The starting design was a 118-residue nanobody that sat against a largely helical face of an Hpt domain protein from an unclassified Methyloversatilis. All structures and binding outcomes described here were computed, and none was tested by experiment.

Target sequence: MPPDSDIAANPVIDAVRIDDLRALLGDALDDILRTWLEDAPAGLAAARRAGQAGEPDALIKAIHGVKGSAGNVGAIELSEVSGVLERRLKRADPALDLDAELTRLDTCYTRAACHIRTLIRS

Starting nanobody: EVQLLESGGGEVQPGGSLRLSCAASGFTFSKHDMHWYRQAPGKQREWVSTILTSLRTSYAESVKGRFTISRDNAKNTLYLQMSSLRAEDTAVYYCARIDLSDPISTVWGQGTLVTVKP

Modelled complex:
Amino acid sequence: MPPDSDIAANPVIDAVRIDDLRALLGDALDDILRTWLEDAPAGLAAARRAGQAGEPDALIKAIHGVKGSAGNVGAIELSEVSGVLERRLKRADPALDLDAELTRLDTCYTRAACHIRTLIRS
Amino acid sequence: EVQLLESGGGEVQPGGSLRLSCAASGFTFSKHDMHWYRQAPGKQREWVSTILTSLRTSYAESVKGRFTISRDNAKNTLYLQMSSLRAEDTAVYYCARIDLSDPISTVWGQGTLVTVKP
């Protein structure tokens, strides 16, 4: 699918990655997914606090953490939107509306969390 | 260099106990989830147990109630306490650090053999 074509939206969840993780980790995946569901909101909150405090290095670090942990569990939409935000922050994009972008990340997390809860077996 | 070194395997009678250790070096042990796997002759490697950095634990159904995973972050050591051992537990046991971003590059130990005599 060309990146500049008629379809550009990312899936919320990388189903292939989830299947691969299940084969490797068995039931431990459920605990790993639960841990991510519990911890990711703190990462997003840390990003918002750093933005409110005017601390750009802390903000970038928090967003990088959200990107990485989401990617690890297959929350590909949240991971990719976080990556775009990280790059805009590193280049100090003057058009950036940080509050709007952080709200967008909160929305991505909510969608990912809904899907991930359906994947937990225990 | 990241290294995992298992020890504590040996021969044991059915119903017996063993404690396996895995000494970790070359990384910040306390920041990584750790796992035990095992491989019996002629079988695929299978997951046995996991301990997260939060200290939450999980176990394969075949070992629940008989095996206990634990870690000592001050000593960079992972443990598997095995009790009520059965012939079906005979296998080479491996500790592992799994990198979720790249599972192919999982770090494995060399393994330690547990033999439960029939």
């Amino acid at each position: 699918m060309p990146p500049d074509s008629d379809i550009a939206a990312n899936p919320v969840i990388d189903a292939v990655r989830i299947d691969d993780l299940r084969a490797l980790l068995g039931d431990a995946l459920d605990d790993i997914l639960r841990t991510w569901l519990e911890d990711a909101p703190a990462g997003l909150a840390a990003a918002r606090r750093a933005g409110q405090a005017g601390e750009p290095d802390a903000l970038i670090k928090a967003i990088h953490g959200v990107k990485g942990s989401a990617g690890n569990v297959g929350a590909i939409e949240l991971s990719e939107v976080s990556g775009v935000l990280e790059r805009r922050l590193k280049r100090a994009d003057p058009a950036l509306d940080l509050d709007a972008e952080l709200t967008r990340l909160d929305t991505c997390y909510t969608r990912a969390a809904c899907h991930i809860r359906t994947l937990i077996r225990s | 260099e990241v290294q995992l070194l298992e020890s504590g395997g040996g021969e044991v009678q059915p119903g017996g106990s063993l404690r396996l250790s895995c000494a970790a070096s070359g990384f910040t042990f306390s920041k990584h989830d750790m796992h035990w796997y095992r491989q019996a002759p002629g079988k695929q490697r299978e997951w046995v147990s996991t301990i997260l950095t939060s200290l939450r634990t999980s176990y394969a159904e075949s070992v629940k109630g008989r095996f206990t995973i634990s870690r000592d972050n001050a000593k960079n050591t992972l443990y598997l306490q095995m009790s009520s051992l059965r012939a079906e537990d005979t296998a080479v046991y491996y500790c592992a650090r799994i990198d979720l971003s790249d599972p192919i590059s999982t770090v494995w130990g060399q393994g330690t053999l547990v033999t439960v005599k029939p």

Numbering runs sequentially along each chain, without an antibody scheme, and residues belong to the nanobody unless marked as the target's. Framework Tyr37 lay against target Leu24 and hydrogen-bonded to its backbone, while Trp47 covered target Leu25, Asp27 and Ala28. From CDR2, Thr50, Leu52 and Arg56 followed the target helix from Ala28 to Glu38. In CDR3, Ile98 met target Leu24 and Leu25, and Leu100 reached target Arg17 and Asn72.

## Positions 56 and 57

The first mutant changed Arg56 to Lys and Thr57 to Arg. Arg56 had hydrogen-bonded to target Thr35 and formed a salt bridge with target Glu38; Thr57 only grazed target Asp31. For predicted binding the pair was roughly neutral, and the start remained the working design. Lys56 rested on target Asp31 and Arg57 found no lasting partner, suggesting that the salt bridge was dispensable here.

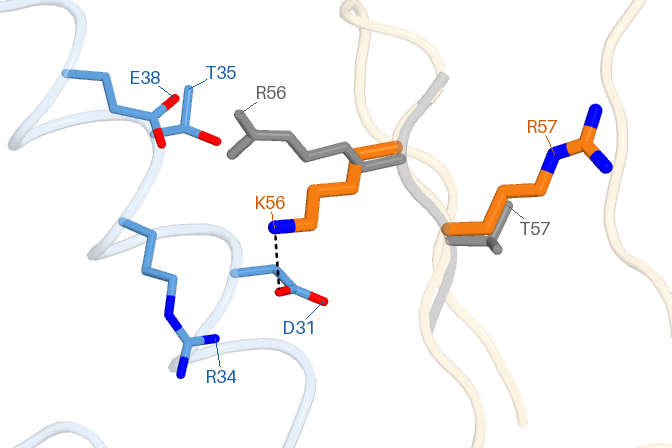
Arg56 to Lys and Thr57 to Arg near target Asp31, Thr35 and Glu38, with old side chains gray, new ones orange and target residues blue. Dashes in these pictures mark polar contacts in a single prediction; a bond that most other predictions lack is treated as absent in the text.

## Positions 100 and 104

Leu100 to Phe came with Ile104 to Leu. Leu100 had touched target Asn72 and bonded through its backbone to target Arg17; Ile104 had no regular contact. The mutant was predicted to underperform the working design. It could not be placed reliably, so contacts offered no explanation.

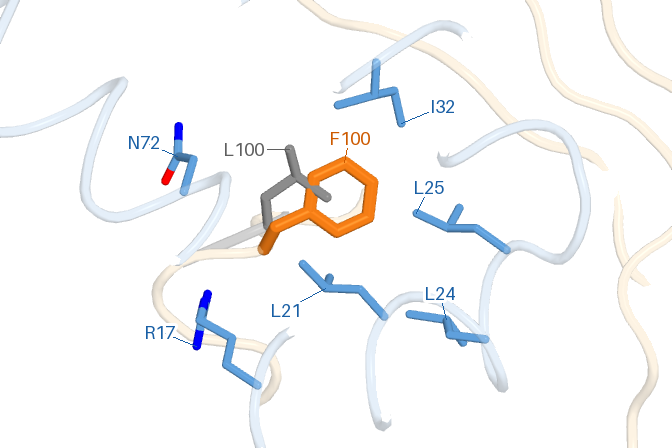
Leu100 to Phe near target Arg17, Leu21 and Asn72.

## Positions 54 and 101

Ser54 to Asn and Ser101 to Gly replaced, respectively, a serine without a steady partner and one that brushed target Arg17 and Asn72. Predicted binding was greatly enhanced, and this became the working design. Asn54 hydrogen-bonded to target Thr35, Leu100 gained target Ile32, and Ile98 lost target Leu25. The amide's longer reach or glycine's backbone freedom may have helped, but their effects were not separated.

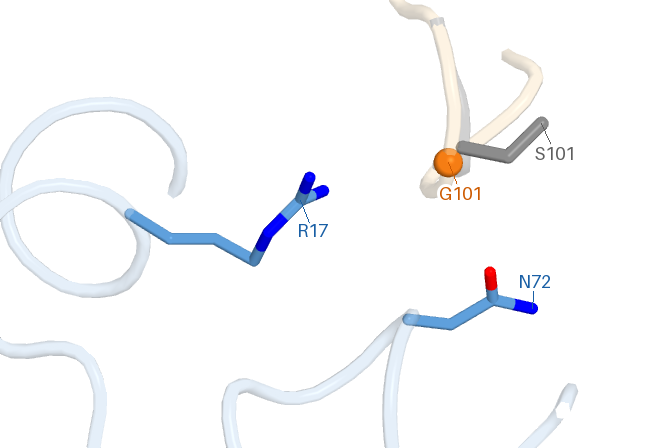
Ser101 to Gly beside target Arg17 and Asn72.

## Positions 52 and 103

Leu52 to Tyr accompanied Pro103 to Met. Leu52 had lain against target Asp31 and Ile32, while Pro103 skimmed target Leu24. The computed verdict was reduced binding. Tyr52 hydrogen-bonded to target Asp31 but left target Ile32, and Met103 held nothing. CDR3 gained contacts, yet Thr50 and Asn54 lost theirs, so the ring may have displaced CDR2.

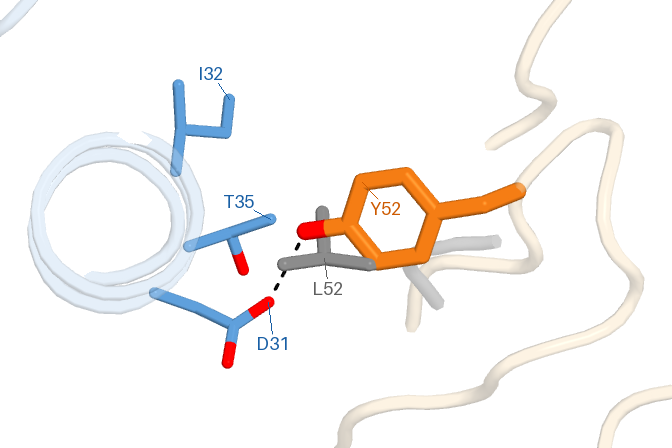
Leu52 to Tyr near target Asp31, Ile32 and Thr35.

## Positions 56 and 98

Arg56 to Tyr and Ile98 to Lys altered an arginine spanning target Asp31, Thr35 and Glu38 and an isoleucine touching target Leu24. The complex was predicted to be far less tight than the working design's. No dependable arrangement emerged; a charge beside the target's leucines was one plausible cost.

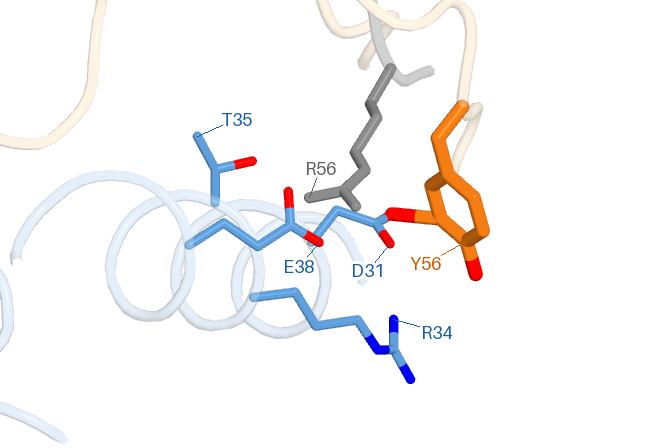
Arg56 to Tyr near target Asp31, Thr35 and Glu38.

## Positions 54 and 58

Asn54 to Arg was paired with Ser58 to Arg. Asn54 had bonded to target Thr35, and Ser58 had rested on target Ala28. For modelled binding, the edits were strongly detrimental. Arg54 formed salt bridges with target Glu38 and Asp39, and Arg58 with target Asp31. However, Arg58 also approached target Arg34, and Arg56 lost its bond to target Thr35. Repulsion and crowding may have outweighed the new ion pairs.

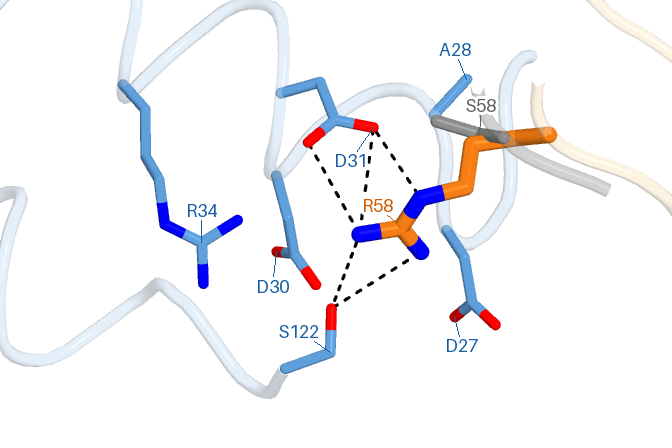
Ser58 to Arg near target Ala28, Asp31, Arg34 and Ser122.

## Positions 56 and 98 again

Arg56 to Asn and Ile98 to Ala shortened the side chains reaching target Glu38 and Leu24, respectively. The binder was predicted to fall far short of the working design. Its placement was uncertain, though less polar reach and less nonpolar surface could both have mattered.

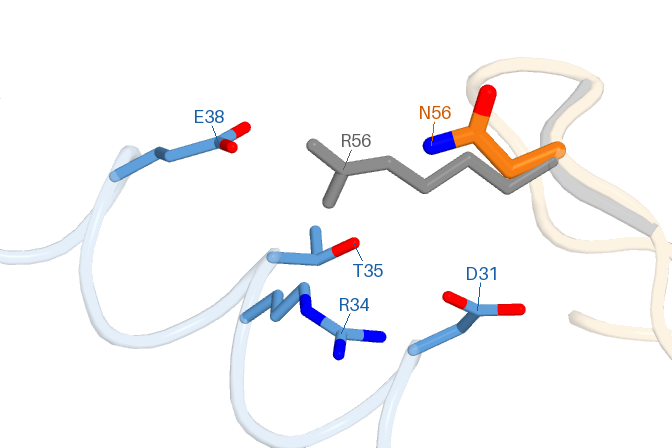
Arg56 to Asn, laid onto the earlier design's pose, near target Thr35 and Glu38.

## Positions 52 and 59

Leu52 to Val came with Tyr59 to Phe. Leu52 had covered target Asp31 and Ile32, whereas Tyr59 scarcely reached target Asp27. Predicted binding was greatly diminished. Without a trustworthy structure, valine's shorter reach remained only a possible cause.

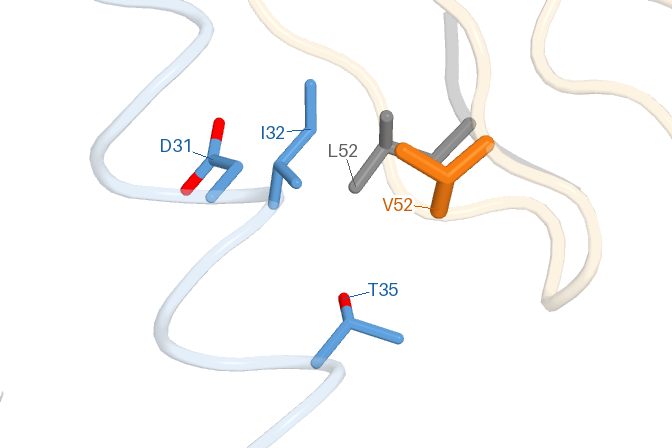
Leu52 to Val near target Asp31, Ile32 and Thr35.

## Positions 100 and 102

Leu100 to Trp joined Asp102 to Pro. Leu100 had contacted target Arg17, Ile32 and Asn72; Asp102 had no stable partner. The computed verdict was essentially unchanged binding, and neither edit was kept. Trp100 retained the backbone bond and traded target Ile32 for target Leu21, while Ile98 and Ile104 gained contacts. The site apparently had room for a large ring.

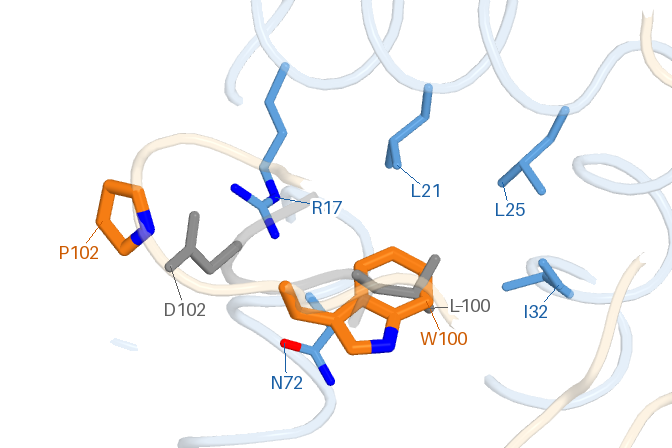
Leu100 to Trp and Asp102 to Pro near target Arg17, Leu21 and Asn72.

## Positions 57 and 101

Thr57 to Glu and Gly101 to Trp changed residues at the fringe, the former by target Asp31, the latter by target Arg17 and Asn72. The mutant was predicted to bind less tightly. Trp101 touched target Gly71 and made a backbone bond to target Arg17, while Glu57 stayed marginal. These contacts did not explain the decline.

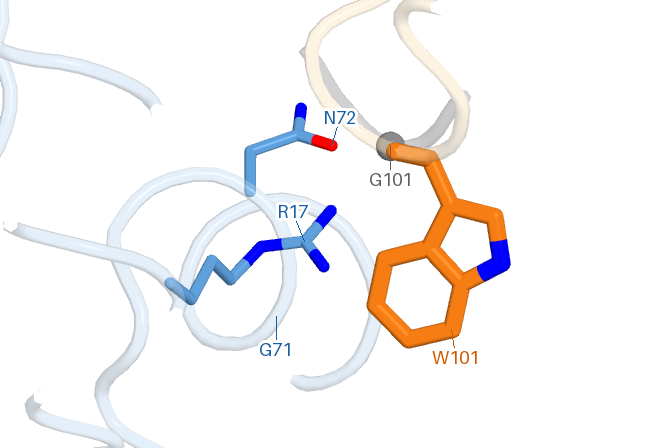
Gly101 to Trp near target Arg17, Gly71 and Asn72.

## Positions 52 and 56

Leu52 to Phe and Arg56 to Lys replaced residues that together covered target Asp31, Ile32, Thr35 and Glu38. For predicted binding, this was detrimental. Phe52 kept leucine's partners, but Lys56 only grazed target Thr35, and Asn54 lost its hydrogen bond. Since Lys56 had been tolerated earlier, the ring or the combination may have been responsible.

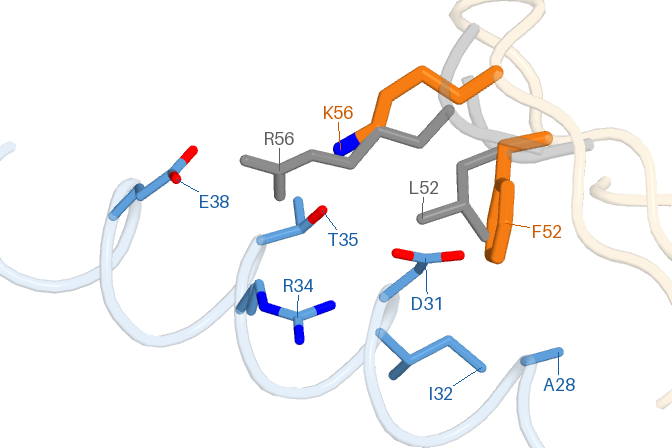
Leu52 to Phe and Arg56 to Lys near target Asp31, Ile32, Thr35 and Glu38.

## Positions 58 and 101

Ser58 to Val accompanied Gly101 to Asp. Ser58 had met target Ala28, and Gly101 had lightly touched target Arg17 and Asn72. The binder was predicted to trail the working design by a wide margin. It had no reliable placement, leaving the cause unresolved.

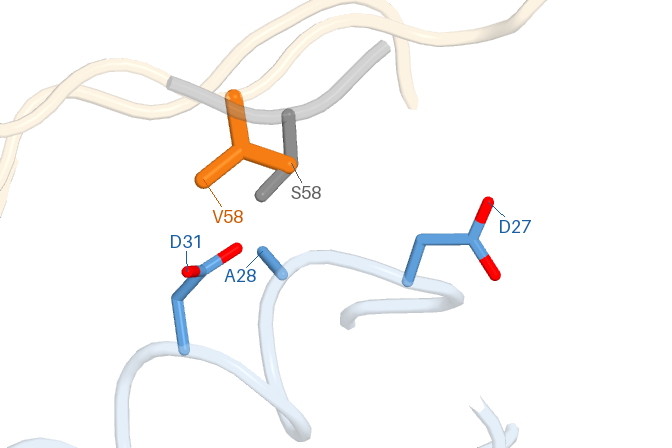
Ser58 to Val near target Asp27, Ala28 and Asp31.

## Positions 33 and 98

Asp33 to Asn came with Ile98 to Val. Asp33, in CDR1, had brushed target Ile32, and Ile98 had leaned on target Leu24. Modelled binding was little affected, and the working design stood. Asn33 remained peripheral, while Val98 touched target Leu24 and Leu25, suggesting that a slightly smaller branched side chain sufficed.

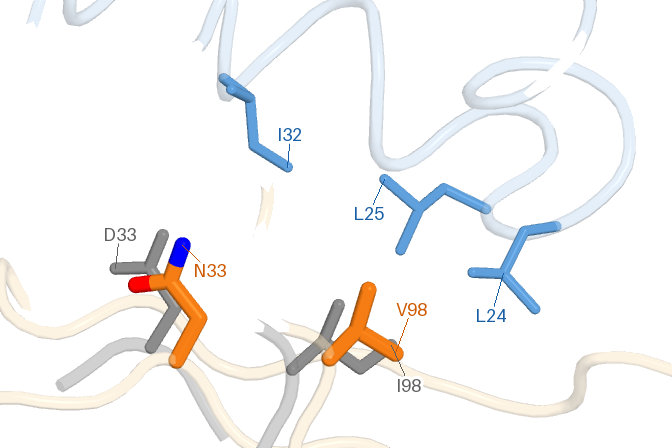
Ile98 to Val and Asp33 to Asn near target Leu24, Leu25 and Ile32.

## Positions 54 and 106

Asn54 to Ser was combined with Thr106 to Val. Asn54 had bonded to target Thr35; Thr106 had no persistent contact. The computed verdict was improved binding, and both edits entered the working design. Neither new residue steadily touched the target. Ile98 regained target Leu25, and Ile104 and the Gly101 backbone engaged target Arg17, while Leu52 and Leu100 left target Ile32. The benefit was probably indirect, perhaps a resettling of CDR3.

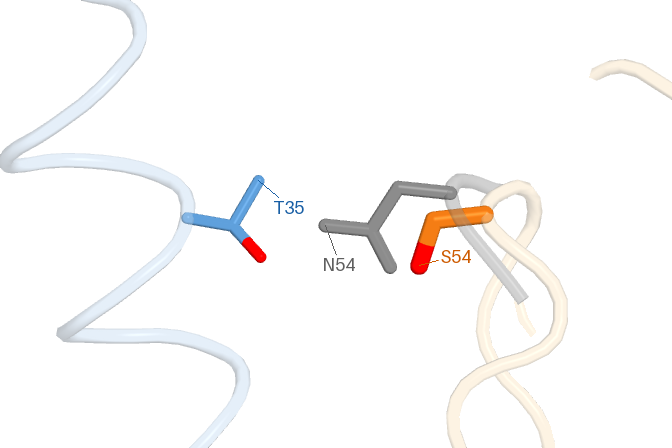
Asn54 to Ser beside target Thr35.

## Positions 58 and 100

Ser58 to Gly and Leu100 to Ile altered the serine on target Ala28 and the leucine at target Arg17 and Asn72. The complex was predicted to be much less tight. Ile100 kept those partners and added target Leu21, but Gly58 left target Ala28, and Tyr37, Trp47 and Ile104 each lost some packing. The pair may have loosened the seating of the whole binder.

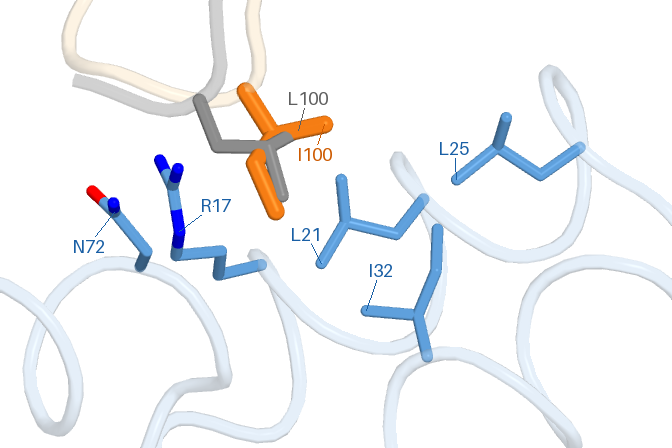
Leu100 to Ile near target Arg17, Leu21 and Asn72.

## Positions 98 and 100

Ile98 to Asp joined Leu100 to Tyr. Ile98 had covered target Leu24 and Leu25, and Leu100 had met target Arg17 and Asn72. For predicted binding, the edits were severely detrimental. No credible arrangement was found, but burying a carboxylate against leucines would likely be costly.

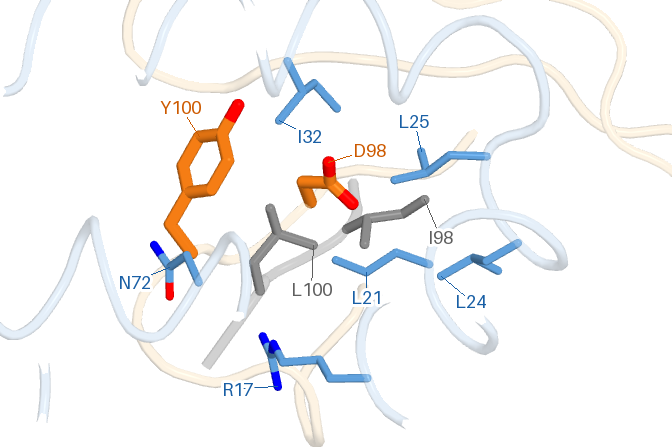
Leu100 to Tyr and Ile98 to Asp, laid onto the earlier design's pose, near target Arg17, Leu24 and Leu25.

## Positions 50 and 52

Thr50 to Trp and Leu52 to Phe enlarged residues touching target Ala28 and Asp31, respectively. The binder was predicted to perform far below the working design. Trp50 reached target Ile32, but Phe52 lost steady contact and Trp47 left target Gly26. Two added rings were probably too bulky for this close approach.

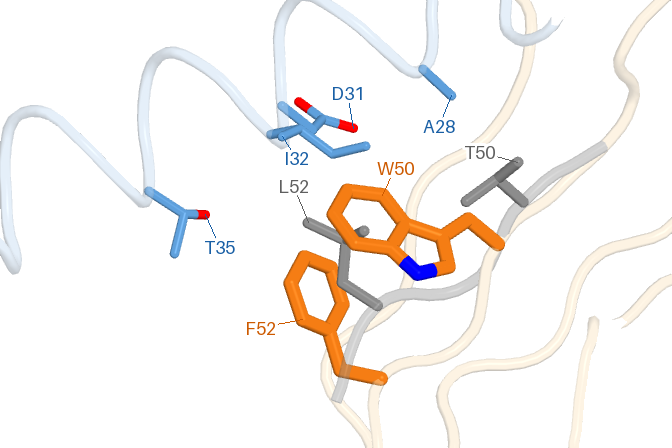
Thr50 to Trp and Leu52 to Phe near target Ala28, Asp31 and Ile32.

## Positions 33 and 54

Asp33 to Asn was paired with Ser54 to Asn. Asp33 had skimmed target Ile32, and Ser54 had no lasting partner. Predicted binding was enhanced, and both edits were carried forward. Asn54 restored the bond to target Thr35 and Leu52 recovered target Ile32, while Asn33 stayed marginal. The bond plausibly helped, as might the removal of a charge near a nonpolar side chain.

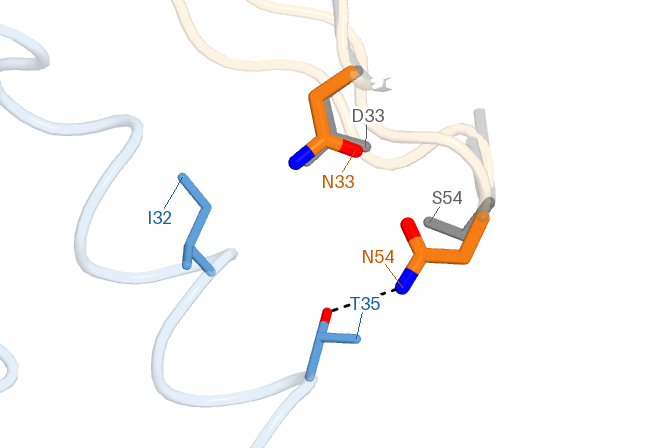
Asp33 to Asn and Ser54 to Asn near target Ile32 and Thr35.

## Positions 35 and 52

His35 to Val came with Leu52 to Val. His35 had grazed target Leu25, and Leu52 had rested on target Asp31 and Ile32. The computed verdict was sharply reduced binding. Val35 made only glancing contact, Val52 had no steady partner, and Asn54 lost target Thr35, again suggesting that valine was too short at position 52.

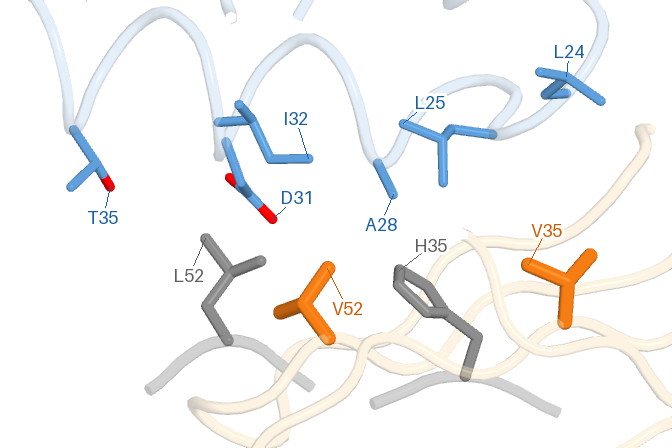
Leu52 to Val and His35 to Val near target Leu25, Asp31 and Ile32.

## What the target favored

The best design overall was the mutant that paired Asp33 to Asn with Ser54 to Asn. It also carried Ser101 to Gly and Thr106 to Val, had a confidently modelled interface, and was predicted to bind far better than the start.

Final nanobody: EVQLLESGGGEVQPGGSLRLSCAASGFTFSKHNMHWYRQAPGKQREWVSTILTNLRTSYAESVKGRFTISRDNAKNTLYLQMSSLRAEDTAVYYCARIDLGDPISVVWGQGTLVTVKP

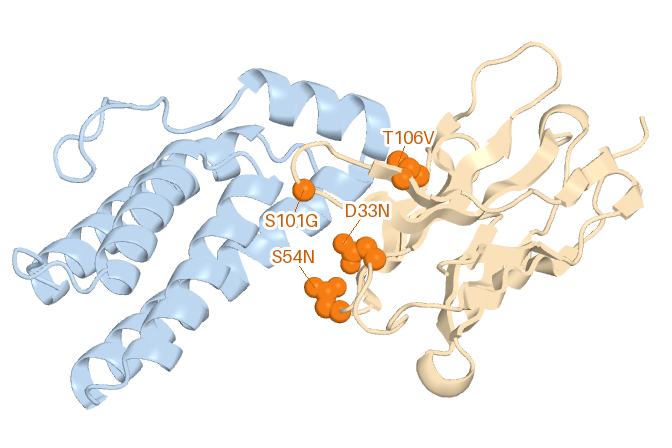
The final complex, with the target pale blue, the binder pale orange and side chains that differ from the start as orange spheres.

The predictions favored a nonpolar center, with Tyr37, Trp47 and a branched aliphatic residue at 98 over target Leu24 and Leu25. Along the adjoining helix they favored compact Thr50 and Ser58 at target Ala28, Leu52 against target Asp31 and Ile32, and polar Asn54 and Arg56 toward target Thr35 and Glu38, although Ser54 and Lys56 were each acceptable in some settings. Target Arg17 was held by the backbones of Leu100 and Gly101, with Ile104 alongside. Trp was tolerated at 100 while mutants carrying Phe, Tyr or Ile there fell back, so no simple size rule applied.

Because edits came in pairs, individual blame remained uncertain. The predictions nevertheless disfavored mutants with a charge or alanine at 98, valine or an aromatic ring at 52, tryptophan at 50, or any tested replacement of Ser58 or Gly101. Extra salt bridges did not by themselves improve predicted binding; preserving the close fit along the helices appeared to matter more.